# Fitting a helical minibinder to a NinB family protein

How can a small binder cover a surface where oily and charged groups lie side by side? This site on a NinB family protein from Pseudomonadota mixes phenylalanines, a methionine and small alanines with acidic side chains and an arginine. Covering nonpolar surface generally pays, but taking water away from a charge is costly unless a suitable partner replaces it.

Every structure and binding outcome here comes from computation rather than experiment.

Target sequence: MTRRTFFLAHEQARRNVADFAQKAPDGWMVVFSEPRKKRAQEEKYHAMIAEIASQVEHIGRKWDADDMKRLLVDEFADEMRLAGTPLHHDGRVTVSFDGRRTVQLGIQTAEFYVKEAAQFIEFLYAFGAARDVVFSE

Starting binder, 82 residues: SATQLRNFLALREMEKMLRHFIEISPAAGFSDELVRQLRETLREVEEEQKEEDLASPEAIREVERILRKFQKVRRKVLRAMQ

Backbone model:
């Protein structure tokens, strides 16, 4: 066994984690992290992004859902940064191999925690409301 | 709470757009009345941003009122930019 994962959803799970930690092989690593987003959250915000893309113009034109997603994620990340609660992967910026250009690696929703995906959904509701977007849900 | 977050973000989004509209208003040639409406709406947004509890029934009603006012002013801005 090369990896063991527990979800701390109830007291028995917490006891199981403690028991495994006592019995784990020497040199094993323990990682505690927030859970990643759920499939239902992903489906929800992708639907909302598509609805925004179909109803909102930026710079005098409409953008496809993929481009709109990038614009919305960037806006969301900035809001969370300004609120003092930046995303755990708040944009990855590096330099080119020759050191002369800044390279933006992007913000990936695939790495959102459950909490971040929920916050992103609330952001999309607020963004859309300000722009007269009609969400089907 | 989700309501607190949504109202906070709605006020923030409106503030950002209002400041942008006011900033471009000289070059865009917005009427004095439109600029006055933009500044009035911004003032209302900023006042509500001082509220500690944006999830109270009172705050929910006020954010909704401001949002409807903002939506009308935004439509006027968009028409003026055509």
């Amino acid at each position: 066994m090369t990896r063991r994962t527990f979800f701390l959803a109830h007291e028995q799970a917490r006891r199981n984690v403690a028991d495994f930690a006592q019995k784990a092989p020497d040199g094993w690593m323990v990682v505690f992290s927030e859970p990643r987003k759920k499939r239902a959250q992903e489906e929800k915000y992708h639907a909302m992004i598509a609805e925004i893309a179909s109803q909102v113009e930026h710079i005098g034109r409409k953008w496809d859902a993929d481009d709109m997603k990038r614009l919305l994620v960037d806006e969301f990340a900035d809001e969370m940064r300004l609120a003092g609660t930046p995303l755990h992967h708040d944009g990855r910026v590096t330099v080119s191999f020759d050191g002369r250009r800044t390279v933006q690696l992007g913000i990936q929703t695939a790495e959102f925690y459950v909490k971040e995906a929920a916050q992103f959904i609330e952001f999309l509701y607020a963004f859309g409301a300000a722009r007269d977007v009609v969400f089907s849900e | 709470s989700a309501t607190q977050l949504r109202n906070f973000l709605a006020l923030r989004e409106m503030e950002k757009m209002l400041r942008h509209f006011i900033e471009i208003s000289p070059a865009a040639g917005f009427s004095d009345e439109l600029v006055r409406q933009l500044r009035e709406t911004l003032r209302e947004v900023e006042e509500e941003q001082k509220e500690e509890d944006l999830a109270s029934p009172e705050a929910i009603r006020e954010v909704e009122r401001i949002l409807r006012k903002f939506q009308k002013v935004r439509r006027k801005v968009l028409r003026a930019m055509q």

The binder's helix 1 lies across helical parts of the target, including Glu75, Glu79 and the stretch from Gln119 to Arg131. Its helix 3 meets target residues Ala129 to Asp132, where a helix gives way to a loop. All mutations are in the binder. Each variant is built on and compared with the template, meaning the best design so far.

## Helix 1 and the helix 3 flank

L5M has an unfavorable predicted effect on binding. In helix 1, Leu5 rests against target Gln119 and Glu122. Methionine keeps these neighbors and also reaches target Met80, so the contacts alone do not explain the loss. Leucine stays.

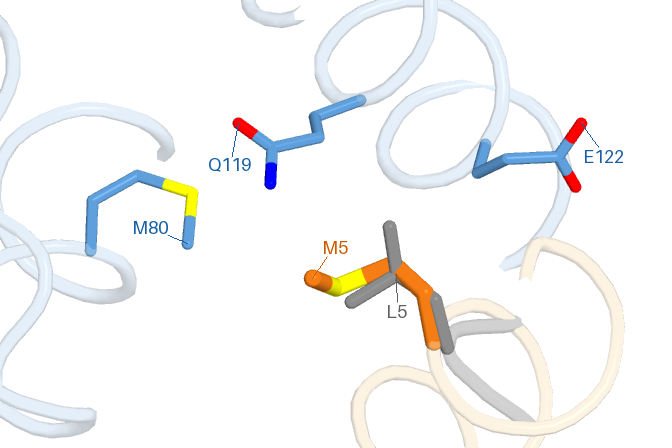
L5M beside target Met80, Gln119 and Glu122, with the old side chain gray, the new one orange and target residues blue. Here and below, any dashes link polar atoms that lie close in one sampled model; the discussion ignores those that don't recur across predictions.

L9N appears highly detrimental to predicted binding. One helical turn along, binder Leu9 lies against target Glu79 and Phe123. With asparagine, the binder can no longer be placed reliably, perhaps because a polar amide is costly to bury beside an aromatic ring. The template is unchanged.

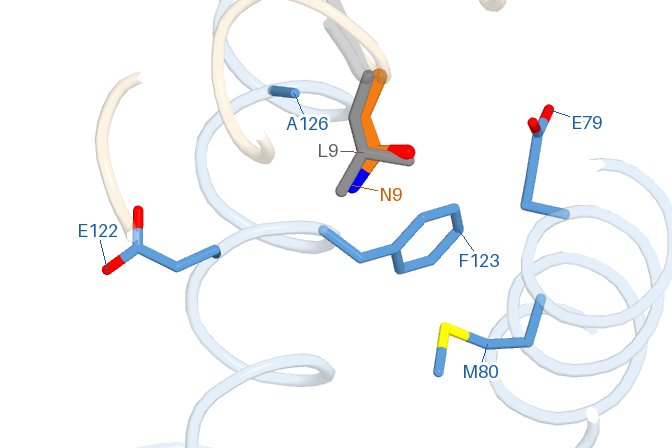
L9N among target Glu79, Met80, Glu122 and Phe123.

In models of the complex, the R74M variant binds far less favorably than the template. Arg74, in helix 3, leans on target Arg131 and forms a salt bridge, a pairing of opposite charges, with target Asp132. Methionine cannot supply that charge, which may be why no dependable binding arrangement emerges. Arginine is kept.

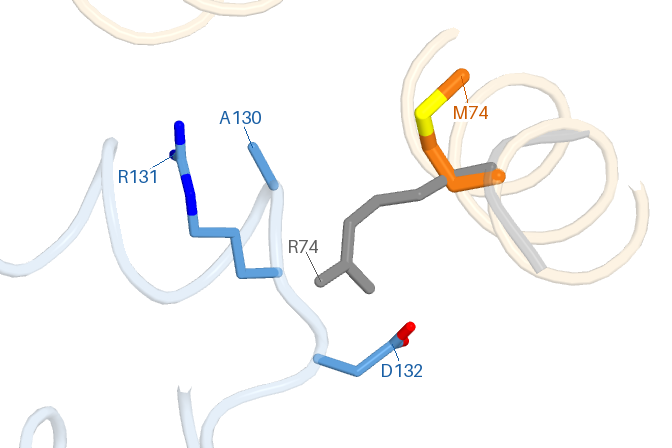
R74M laid onto the template's pose, near target Ala130, Arg131 and Asp132.

The expected effect of F8Y is that binding gets stronger. Phe8 in helix 1 only grazes target Ala83, whereas tyrosine settles against it. Elsewhere, binder Glu13 loses its packing against target Arg131. The added hydroxyl may suit a partly exposed position by extending the ring's reach while remaining compatible with water. This variant becomes the template.

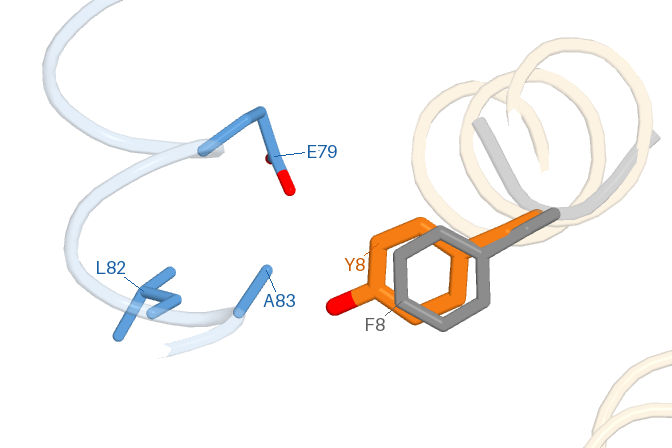
F8Y beside target Glu79, Leu82 and Ala83.

For A10P+R75K, the computed effect is very unfavorable for binding. Binder Ala10 brushes target Ala126, and binder Arg75 pairs with target Asp132; the variant has no well-defined placement. Proline lacks the backbone hydrogen needed within a helix and could distort helix 1, but its effect cannot be separated from the lysine's. Neither is retained.

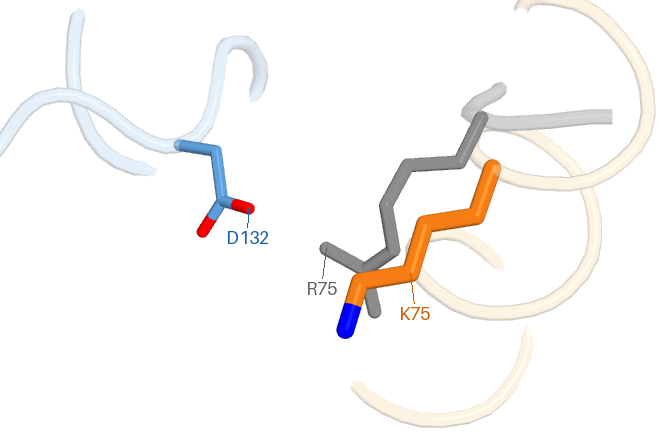
R75K with target Asp132.

## The binding face of helix 1

R6Q appears strongly detrimental to modelled binding. Binder Arg6 lies along target Glu122 and Tyr125 and makes a salt bridge to the glutamate. Glutamine is shorter and neutral, and the complex becomes uncertain, plausibly through loss of both reach and charge. Arginine stays.

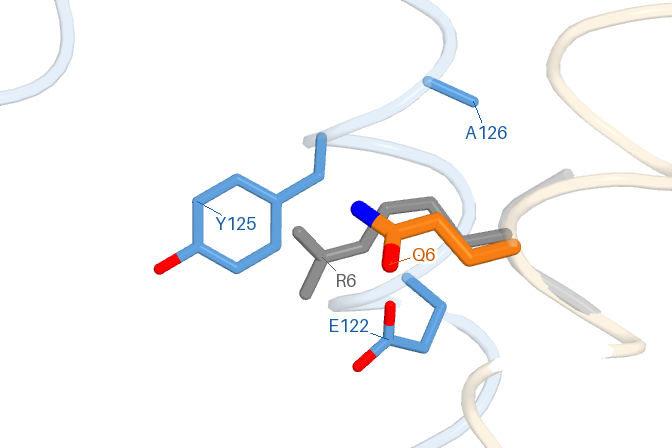
R6Q near target Glu122, Tyr125 and Ala126.

Modelled with the target, the R6K variant binds much less favorably than the template. Lysine preserves the positive charge facing target Glu122, yet gives no reliable arrangement and is discarded. Charge alone therefore seems insufficient: arginine's longer side chain and flat guanidinium group may be needed to engage target Glu122 and Tyr125 together.

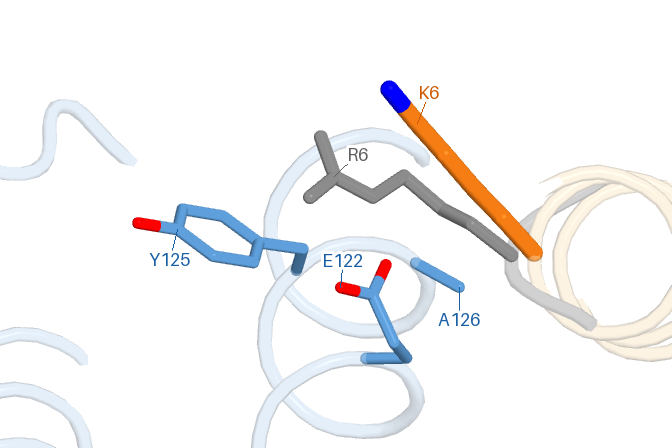
R6K near target Glu122, Tyr125 and Ala126.

The predicted effect of E13R is that binding gets far weaker. Binder Glu13 sits close to the like charges of target Glu75 and Glu79, but also rests on target Phe127 and pairs with target Arg131. Reversing its charge leaves the binder without a clear position. Repulsion from that target arginine, or extra bulk, may outweigh any attraction to the acids. The template stands.

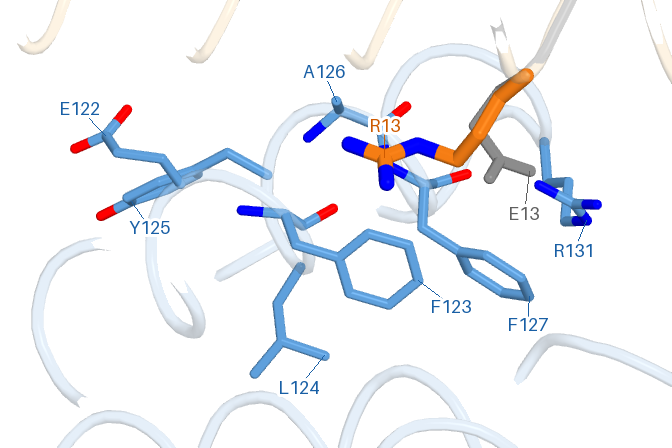
E13R laid onto the template's pose, with target Phe123, Ala126, Phe127 and Arg131.

L9F has a favorable computed effect on binding. Binder Leu9 contacts target Glu79 and Phe123, while phenylalanine reaches target Phe76, Met80, Glu122 and Phe123. In this template, the larger ring probably fills the mostly nonpolar patch more completely. L9F is carried forward alongside F8Y.

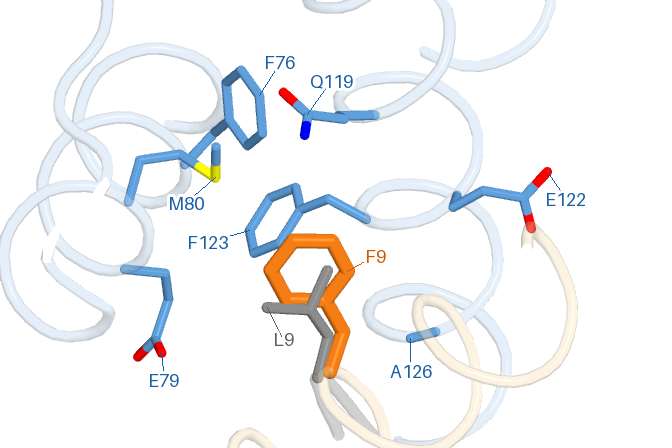
L9F among target Phe76, Glu79, Met80, Glu122 and Phe123.

## The rim and its surroundings

R6M+R74E appears severely detrimental to predicted binding. The binder's salt bridges from Arg6 to target Glu122 and from Arg74 to target Asp132 are no longer possible, and no trustworthy complex emerges. Each position has already proved sensitive alone, so either mutation could be responsible. Both are dropped.

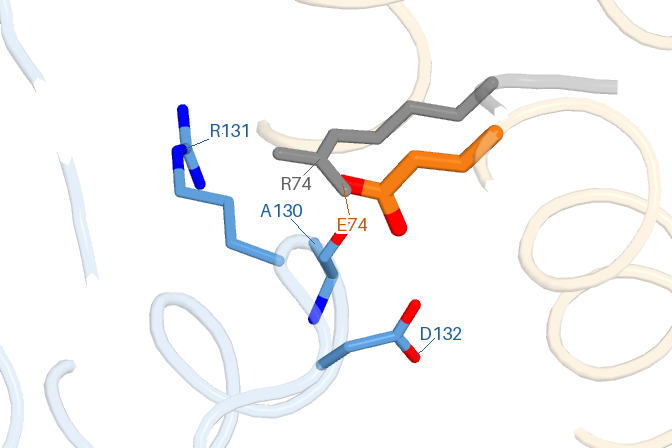
R74E near target Ala130, Arg131 and Asp132.

In the modelled complex, K16Y+M17Q binds far less favorably than the template. In helix 1, Lys16 bridges to target Glu75 and Glu79, whereas tyrosine offers only a hydrogen bond to Glu79. Binder Met17 covers target Ala130 and Arg131, whereas glutamine hydrogen-bonds to the Ala130 backbone. These bonds seem a poor trade for charge pairing and packing, though neither mutation is tested alone. The template is kept.

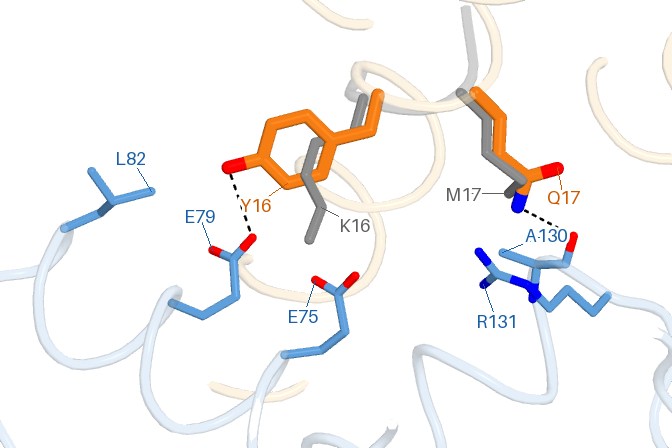
K16Y+M17Q with target Glu75, Glu79, Ala130 and Arg131.

The expected effect of Y8W+R75D is much weaker binding. Binder Tyr8 only skims target Glu79 and Ala83 in this template, and tryptophan sits more firmly on Ala83. At binder position 75, aspartate replaces a salt bridge to target Asp132 with a nearby like charge. Binder Gln71 gains a hydrogen bond to that target aspartate, while binder Met17 leaves target Ala130. Repulsion is a plausible cause, but tryptophan may contribute. Neither is adopted.

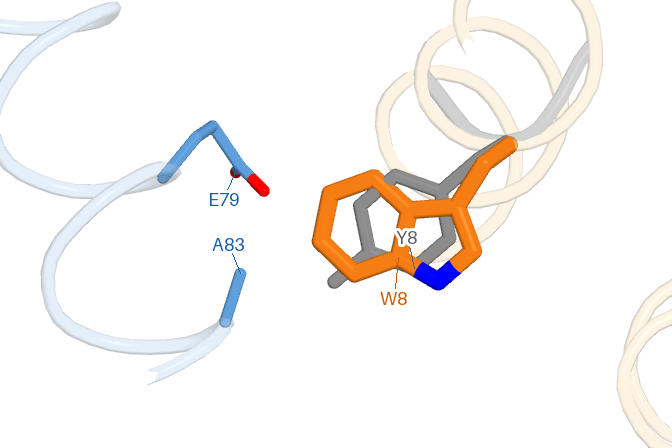
Y8W beside target Glu79 and Ala83.

For R6N+R74E, the predicted effect is very unfavorable for binding. A short, neutral asparagine replaces the partner of target Glu122, and an acid replaces a partner of target Asp132. The binder's placement becomes uncertain, consistent with a need for one or both arginines, which remain in the template.

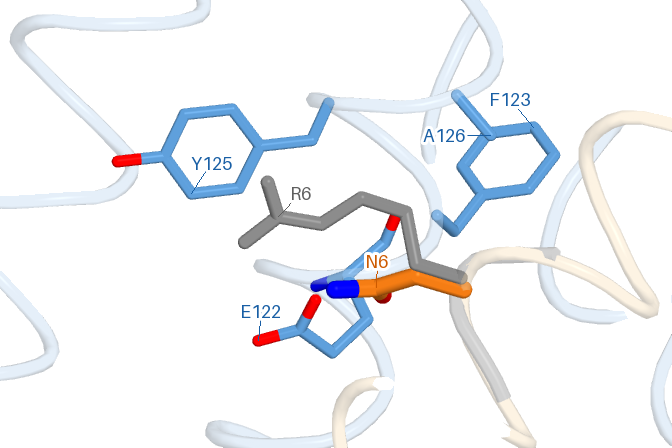
R6N laid onto the template's pose, near target Glu122, Phe123 and Tyr125.

F70Y appears highly detrimental to computed binding. Phe70 in helix 3 rests on target Ala130. Tyrosine keeps that contact and adds a hydrogen bond to its backbone, but binder Ala2, Met17 and Leu67 lose their packing against target Glu122, Ala130 and Ala129, respectively. Making room for the hydroxyl may shift the whole binder. Phenylalanine stays.

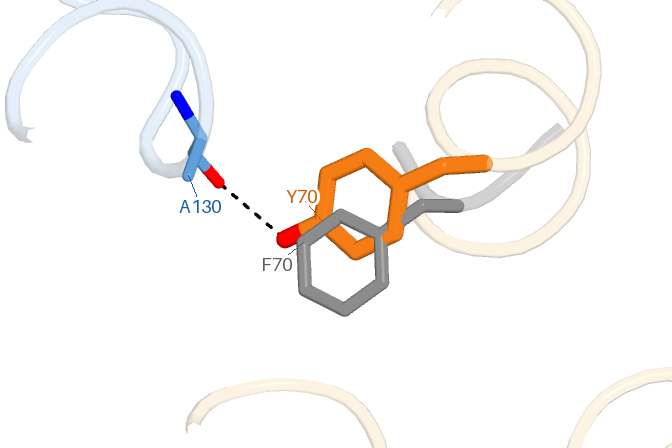
F70Y with target Ala130.

In models of the complex, the E44D variant binds about as favorably as the template. Position 44 lies in binder helix 2, and neither acid makes lasting contact with the target, so shortening the side chain presumably matters little. The mutation is not carried forward.

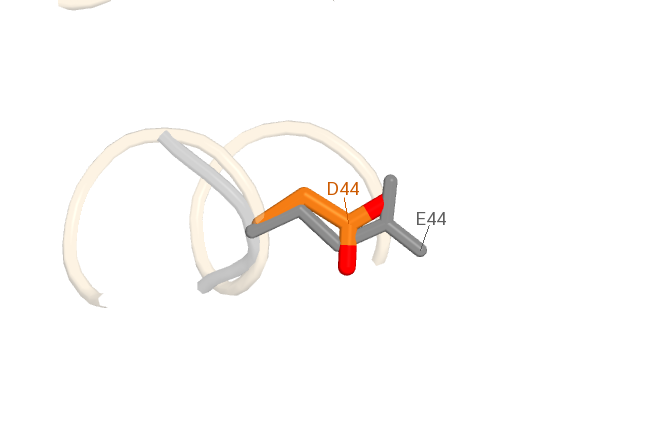
E44D, with no target residue close enough to be drawn.

## The center of the site and the neighboring loop

The predicted effect of A10L+E13Q is that binding gets stronger. Where binder Ala10 hardly reaches target Ala126, leucine covers target Ala126 and Ala130. Binder Gln13 stays against target Phe127, gives up the salt bridge to target Arg131, and hydrogen-bonds to that arginine and to target Glu75. It also removes a negative charge near target Glu75 and Glu79. Fuller packing and reduced repulsion may both help, but their shares are unknown. Both mutations join the template.

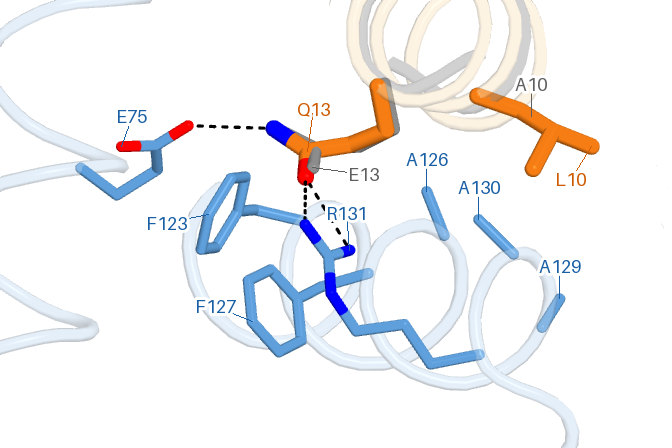
A10L+E13Q among target Glu75, Ala126, Phe127, Ala130 and Arg131.

R74M, made on this template, has an unfavorable computed effect on binding. Methionine loses arginine's contacts with target Arg131 and Asp132 and makes no stable replacements. Binder Gln71 also loses its hydrogen bond to the target Ala129 backbone, and binder Arg75 its bridge to target Asp132, although binder Leu10 gains contact with target Ala129. Arg74 seems to steady its neighbors in helix 3, and it is retained.

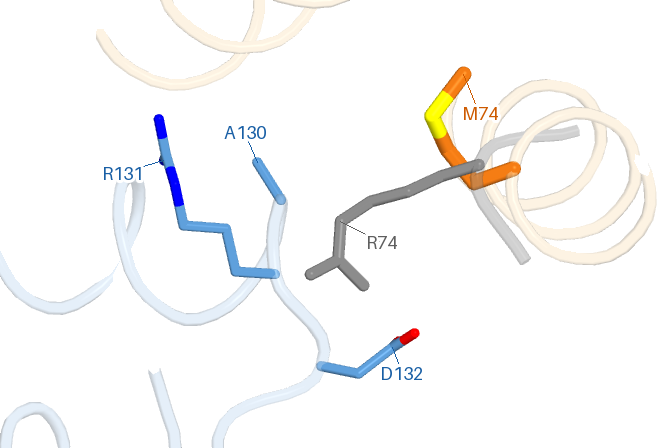
R74M near target Ala130, Arg131 and Asp132.

F9E+R74F appears severely detrimental to modelled binding. Binder Phe9 nestles among target Phe76, Glu79, Met80, Glu122 and Phe123, an oily and acidic setting that probably suits glutamate poorly. Phenylalanine at binder position 74 cannot form a salt bridge with target Asp132. No reliable arrangement results, and either mutation could be the cause. Both are discarded.

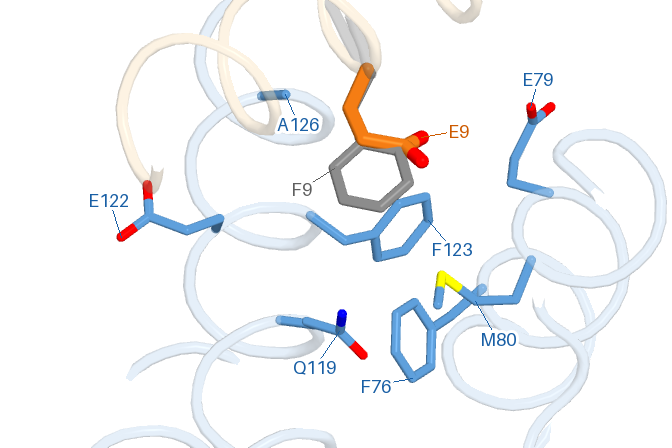
F9E laid onto the template's pose, among target Phe76, Glu79, Met80, Glu122 and Phe123.

Modelled with the target, the F9L variant binds about as favorably as the template. Leucine keeps target Glu79 and Phe123 but gives up Phe76, Met80 and Glu122. Meanwhile, binder Leu10 reaches target Ala129, and binder Gln71 and Arg74 gain hydrogen bonds to the target backbone at Ala130 and Arg131, respectively. Arg74 loses its bridge to target Asp132. These adjustments may offset the smaller side chain, suggesting that phenylalanine's advantage depends on its neighbors. The template keeps Phe9.

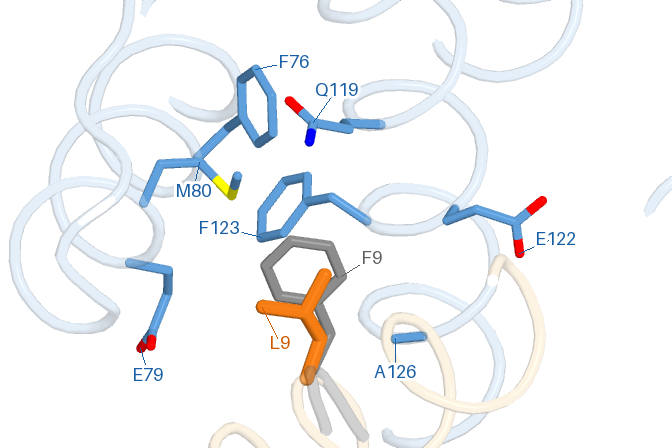
F9L among target Phe76, Glu79, Met80, Glu122 and Phe123.

## The interface as a whole

The best design overall carries F8Y+L9F+A10L+E13Q. It is predicted to bind far better than the starting binder, and its interface is modelled with confidence.

Final sequence: SATQLRNYFLLRQMEKMLRHFIEISPAAGFSDELVRQLRETLREVEEEQKEEDLASPEAIREVERILRKFQKVRRKVLRAMQ

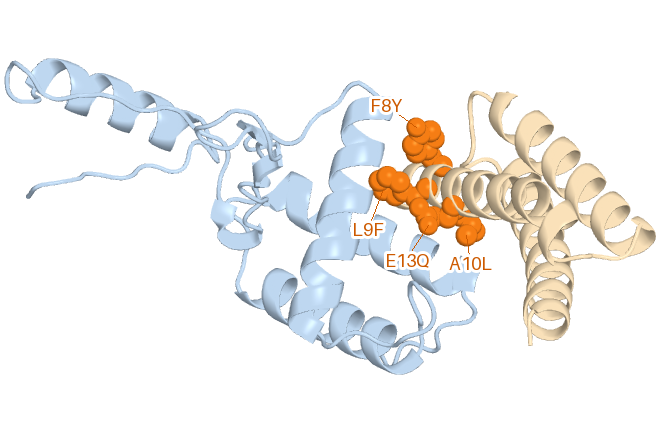
The final complex, with the target pale blue, the binder pale orange and side chains that differ from the start as orange spheres.

In the middle of binder helix 1, the predictions favor a hydrophobic residue at position 9 against target Phe123: phenylalanine, or equally leucine in the final background. They also favor binder Tyr8 beside target Ala83 and, as a pair, Leu10 over the target's alanines with neutral Gln13 between target Glu75 and Arg131.

Around this center, they favor positive partners for the target's acids. Binder Arg6 serves target Glu122, binder Arg74 sits by target Arg131 and Asp132, and binder Phe70 supplies nonpolar packing on target Ala130. Binder Lys16, Met17 and Arg75 also look worth keeping, although they are changed only in pairs. Binder Arg12, which bridges to target Glu79, is untested.

The predictions disfavor polar residues at binder position 9, arginine at 13, methionine at 5 or 74, and even the conservative swaps R6K and F70Y. Paired mutations also suggest avoiding proline within helix 1 and acids facing target Asp132. In these models, a new hydrogen bond is no assurance of improvement when it comes at the expense of existing packing or charge pairing.